A tyrosine on a target helix, with a valine and a methionine nearby, marked the site addressed by this 94-residue helical minibinder. The target was a BLUF domain-containing protein from Aquimarina, and its sequence here may be just one domain of it. All structures and outcomes below came from a computational model, and none was verified by experiment.

Target sequence: MIKGIVYVSKAAIDFSADDLKQLAETASDCNAQHGITGYLYFEKGHFLQYIEGENTVVDVLIDNIKRDKRHVVLNVETTTDIISRKFPTWHMQQLTKSSLIQINMENVLMDYMVHCGKKNGMDMNSESTWRMIDKLSGFRKKLSYSYG

Starting binder, the first working design: MTKQEKRLKKSFEKMLKIVRAMKGKKTEKAEKKYKKVAKEAIKEHKGNPDLALFLEEIKDWFDDMDALDLAFLLQILIDRLEGKEFSLEEFLKQ

A model of the two together, with the target as the first chain:
Amino acid sequence: MIKGIVYVSKAAIDFSADDLKQLAETASDCNAQHGITGYLYFEKGHFLQYIEGENTVVDVLIDNIKRDKRHVVLNVETTTDIISRKFPTWHMQQLTKSSLIQINMENVLMDYMVHCGKKNGMDMNSESTWRMIDKLSGFRKKLSYSYG
Amino acid sequence: MTKQEKRLKKSFEKMLKIVRAMKGKKTEKAEKKYKKVAKEAIKEHKGNPDLALFLEEIKDWFDDMDALDLAFLLQILIDRLEGKEFSLEEFLKQ
């Protein structure tokens, strides 16, 4: 059984480009050992992260993420109905936006989750969030195939 | 904003106007208008394949998202193209 978690958070410290690269590499090494796949996106002091894997491992990981004082988690969405992995080959892919285009699926999802979080009185465990994640995984597969 | 971003913004503004005019009631007429604007944008930006693929997903949002979420997502796109920070309070007043 595969559990998926997407969250947004606000960085509590400054992250340089090198800091973010190291964070993603360290997470990728650890995630590979524990069967975790997903991605990490960072923009303007905010993280968007998706993680998927075995229930117990994912639960421990999200608890650790919530306790990490380098950021404040703003919204979390969870699902347990994942039949197959959305990002099976990415143990923690750092996603970046194109300098030519200031919009992408990740930053739209990030903004959506920041503003429709539980602290604003809205329940974000909605089909819209998971439909966007499914479209993101399909979109990124198309991009990789087109350039591959 | 680049010329491409200005053209995108105009397309998203047309889509948003159609979505807001629906007042939560998706109709075949609104769908045709929305998808026509999206298809024209895809053709206009065919020289950028990644953007054209992204616009194809936005075209399908009419089918996939309820009207409030669709308006929300379109406003986020417009604000990002303008370099503005999205304001939920201002969005809800519209």

The binder made contact mainly through helices 3 and 4. Its F54 and L77 lay against target I103, and its D69, F72, L73 and I76 gathered around the target's tyrosine, Y112.

Trial 1 made the substitution L81N in helix 4, where the leucine rested against target I103. The variant was a poorer predicted binder than the working design and could not be placed on the target with confidence. A polar amide probably made an unsuitable partner for the nonpolar isoleucine.

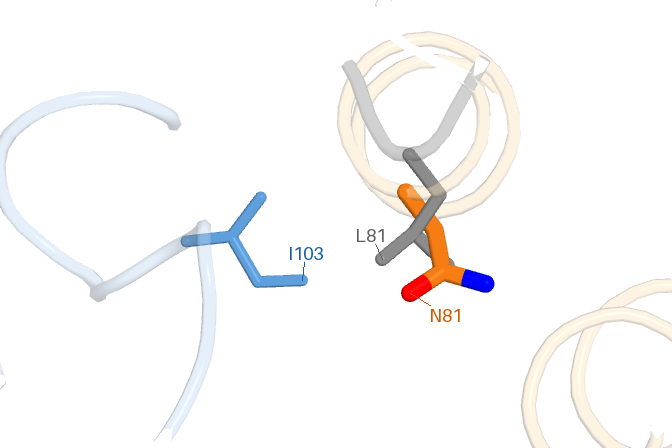
L81N beside target I103, with the old side chain gray, the new one orange and target residues blue. Here and below, any dashes link polar atoms that lie close in one sampled model; the text goes by what most predictions agree on, which may be fewer bonds.

Trial 2 tested R80V next door. The arginine formed salt bridges with target E43 and D111, touched I103 and N107, and lay near the like-charged K44. The result was a poorer predicted binder, with no reliable bound arrangement. Valine presumably lacked the reach and charge to engage the acidic pair.

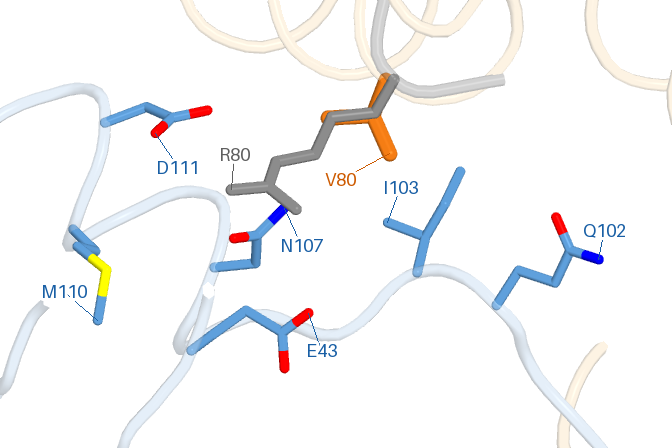
R80V with target E43, I103, N107 and D111.

Trial 3, R80T, exchanged the same salt-bridging arginine for a small polar residue. This too was a poorer predicted binder whose placement was uncertain. A hydroxyl apparently could not stand in for a long, positively charged side chain.

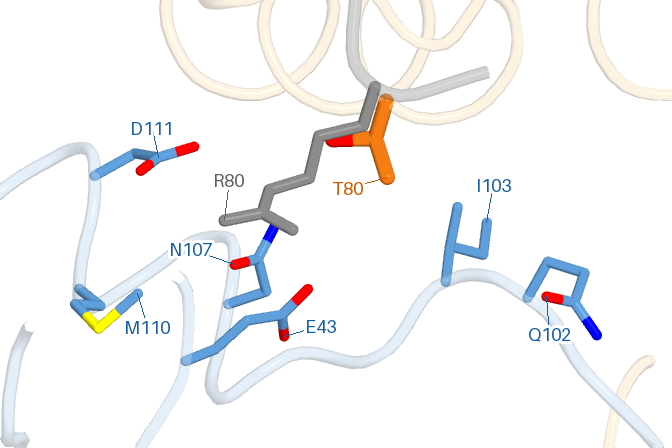
R80T with target E43, I103, N107 and D111.

Trial 4 introduced D50L in helix 3, where the aspartate lay against target L143. Predicted binding was about the same, and the working design stayed. Leucine also touched L143, so a hydrophobic match there seemed to add little by itself.

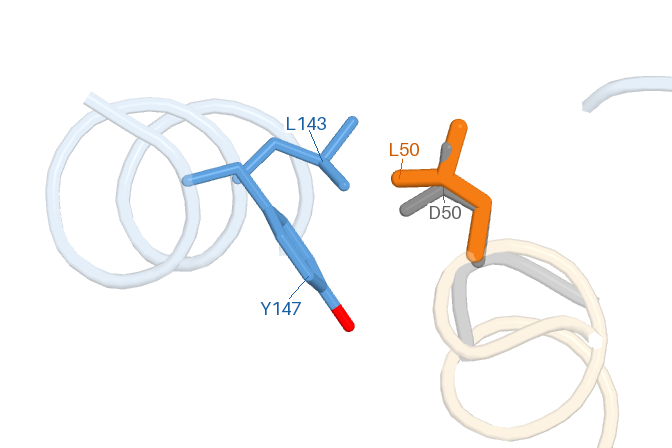
D50L near target L143 and Y147.

Trial 5, E57R, reversed the charge of a helix 3 glutamate that formed a salt bridge with target K135. It gave a poorer predicted binder, without a trustworthy pose to inspect. Repulsion between the arginine and that lysine was a plausible cause.

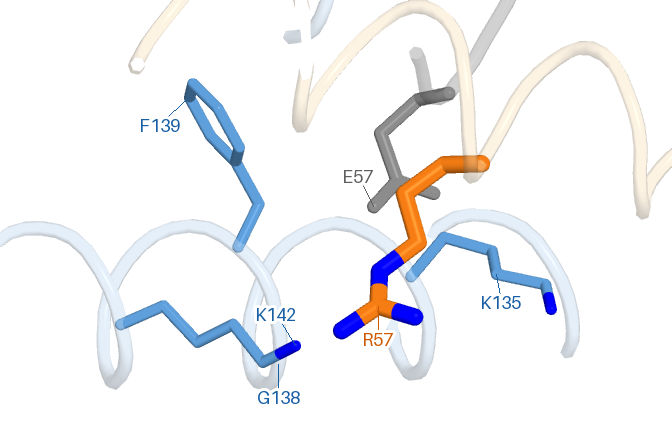
E57R with target K135, F139 and K142.

Trial 6 combined D50V+M65F. The aspartate touched target L143, while the methionine, in the loop between helices 3 and 4, touched target S128 and M132. The variant was a far better predicted binder and became the working design. V50 stayed against L143, and F65 kept the methionine's partners while adding target R131. The broad ring may have covered that surface more fully, but neither substitution was tested alone, so the gain belonged to the pair.

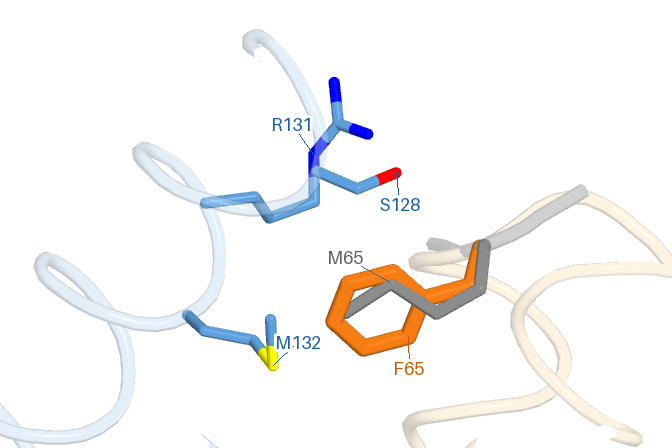
M65F with target S128, R131 and M132.

Trial 7 made R80S in this new background, where the arginine still paired with target E43 and D111 and touched N107. It was a far poorer predicted binder. Serine only grazed target I103. Elsewhere, binder N48 gained a hydrogen bond to the backbone of target L100, and binder V50 met L100 and I101. These additions apparently could not offset the missing salt bridges, consistent with valine and threonine at this position.

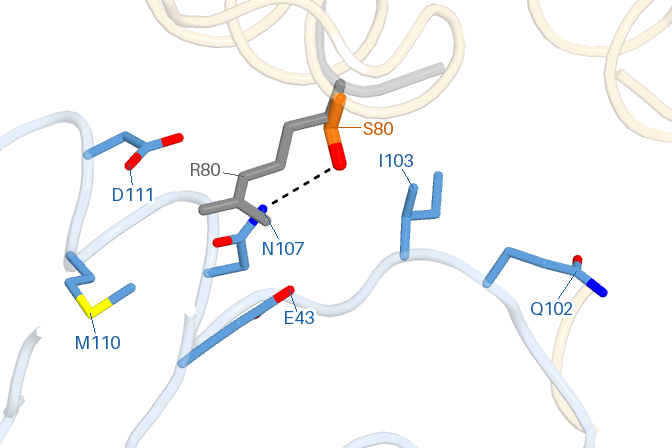
R80S with target E43, I103, N107 and D111.

Trial 8 tested F72I in helix 4, whose ring contacted target Y112, H115 and M122. This was a better predicted binder and was carried forward. Isoleucine sat against target Y112 and C116, while binder E85 gained packing and a hydrogen bond with target H115, and binder L88 reached C116. The smaller side chain may have let the binder's C-terminal segment settle closer.

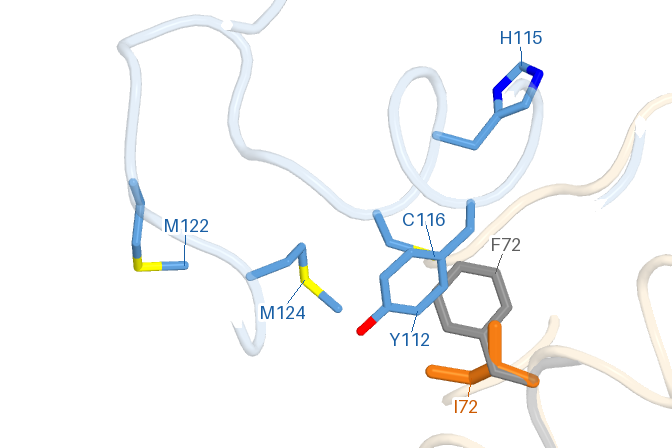
F72I among target Y112, H115, C116 and M122.

Trial 9, D69E, lengthened a helix 4 acid that leaned on target Y112 and hydrogen-bonded to Y112, N125 and S128. It was a comparable predicted binder and was not adopted. Glutamate held only S128, by packing and a hydrogen bond, and binder L73 lost contact with Y112. The thinner contacts did not explain the unchanged outcome.

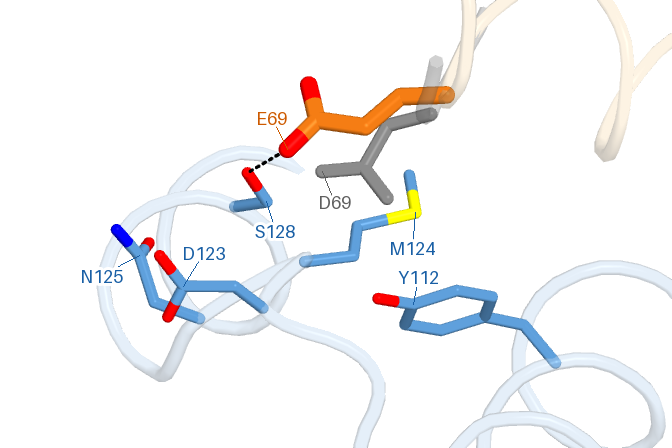
D69E with target Y112, N125 and S128.

Trial 10 made E5D+L8K in helix 1. The glutamate brushed target I101 and Q102, and the leucine rested on I101. Predicted binding hardly moved, so the working design stood. D5 skimmed Q102, K8 had no lasting target contact, and binder L53 parted from target F139. The lost contacts were probably peripheral.

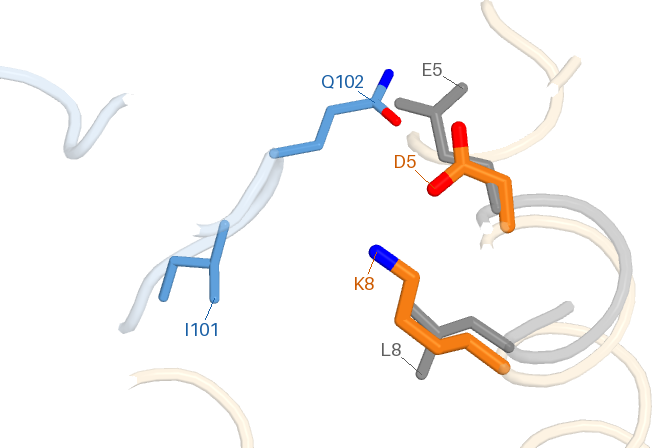
E5D+L8K near target I101 and Q102.

Trial 11, L77F, enlarged a helix 4 leucine seated against target I103 and V108. A far poorer predicted binder resulted. The ring kept both partners, but binder L8 lost target I101, L81 lost I103, and E57 lost its salt bridge to K135. Meanwhile binder V50 picked up target L100 and Y147, and binder F54 picked up I101. Such widespread changes suggested that the ring did not fit and shifted the whole binder.

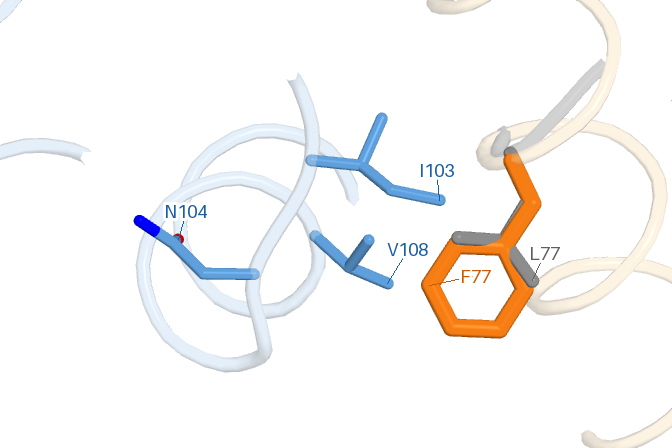
L77F with target I103, N104 and V108.

Trial 12 made the same exchange one helical turn away, L73F, where leucine touched target Y112 and M132. The variant was a better predicted binder and became the working design. Phenylalanine retained both and reached target V108. Binder W61 also gained V108, and binder D69 settled against target S128. There seemed to be spare room for a ring here, unlike at position 77.

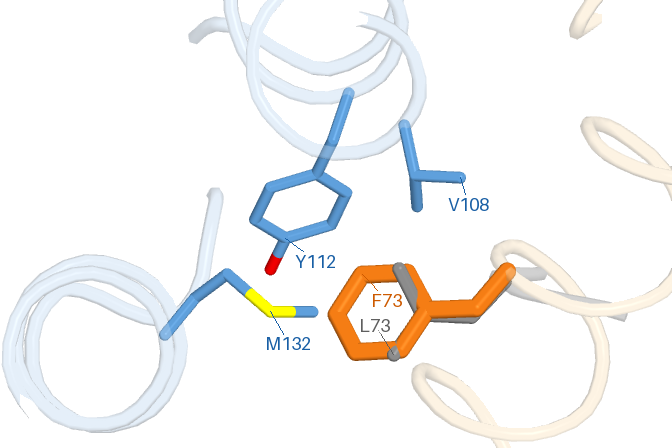
L73F among target V108, Y112 and M132.

Trial 13, F65L, replaced the loop ring lying across target S128, R131 and M132. It produced a poorer predicted binder. Leucine kept S128 and M132 but not R131, and binder W61 lost target V108, although binder R80 gained I103. Methionine had also missed R131, which supported the inference that the ring's breadth mattered more than hydrophobicity alone.

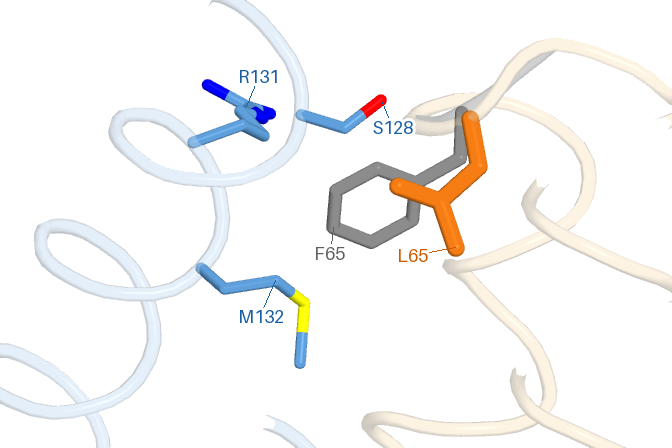
F65L with target S128, R131 and M132.

Trial 14 introduced A67S in helix 4, at an alanine with no persistent target contact. The variant was an equivalent predicted binder and was left aside. Serine likewise found no steady partner. The salt bridge from binder E57 to target K135 disappeared without evident cost, hinting that E57R had suffered more from its positive charge than from losing that bridge.

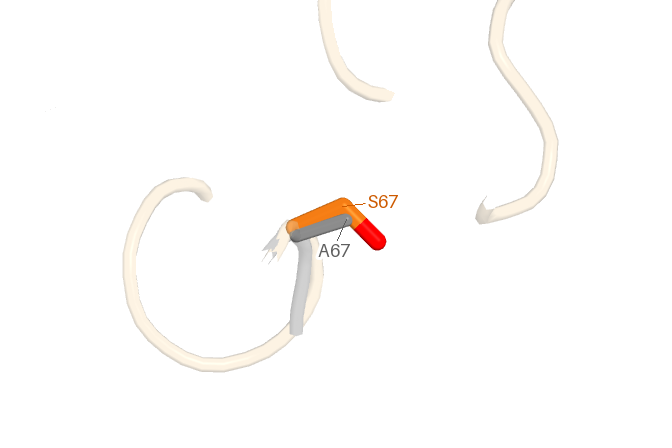
A67S, with no target residue close enough to be drawn.

Trial 15 combined D60P+F73D. The helix 3 aspartate only brushed target K135, whereas the phenylalanine contacted target V108, Y112 and M132. This was a far poorer predicted binder, and no dependable pose emerged. Proline could have disrupted the helix, and aspartate could have forced a charge into a hydrophobic patch, but their effects could not be separated.

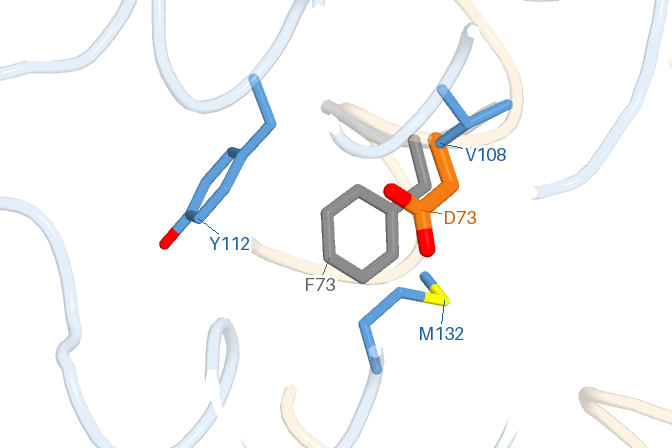
F73D laid onto the earlier design's pose, with target V108, Y112 and M132.

Trial 16, E85I, changed a loop glutamate that lay against target H115 and hydrogen-bonded to it. Predicted binding stayed about level, and the substitution was not kept. Isoleucine made only glancing contact with H115, suggesting that this hydrogen bond contributed little.

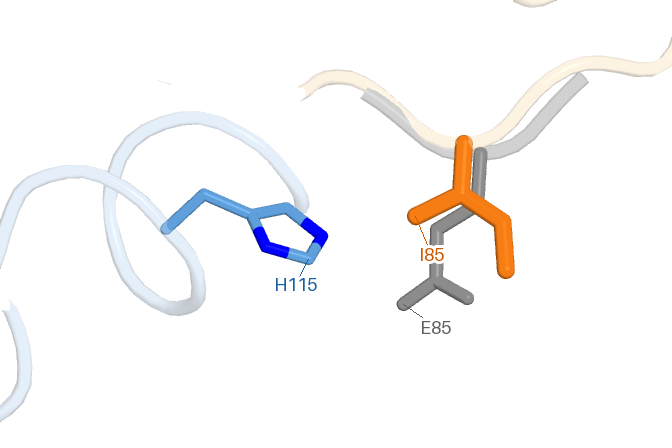
E85I beside target H115.

The best design overall was the one from trial 12, carrying D50V+M65F+F72I+L73F. It was a far better predicted binder than the start, with a confidently modelled interface.

Final binder sequence: MTKQEKRLKKSFEKMLKIVRAMKGKKTEKAEKKYKKVAKEAIKEHKGNPVLALFLEEIKDWFDDFDALDLAIFLQILIDRLEGKEFSLEEFLKQ

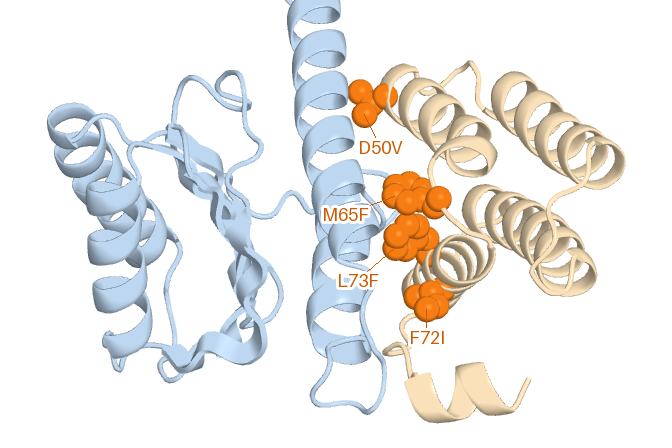
The whole final complex, with the target pale blue, the binder pale orange and side chains that differ from the start as orange spheres.

Against this target, the predictions favored hydrophobic side chains sized to each spot: phenylalanine at binder position 73 for target V108, Y112 and M132, and at 65 for target S128, R131 and M132, but the smaller isoleucine at 72 and leucine at 77. Leucine also suited position 81, against target I103. Binder F54, W61 and I76 completed this surface, though they were never varied.

The predictions also favored complementary charge, with arginine at binder position 80 for target E43 and D111, and glutamate over arginine at 57, near target K135 and K142. Binder positions 5, 8, 50, 67, 69 and 85 tolerated the substitutions tried. The changes to avoid were a short neutral residue at 80, a positive charge at 57, a polar residue at 81, extra bulk at 77, and proline at 60 together with an acid at 73.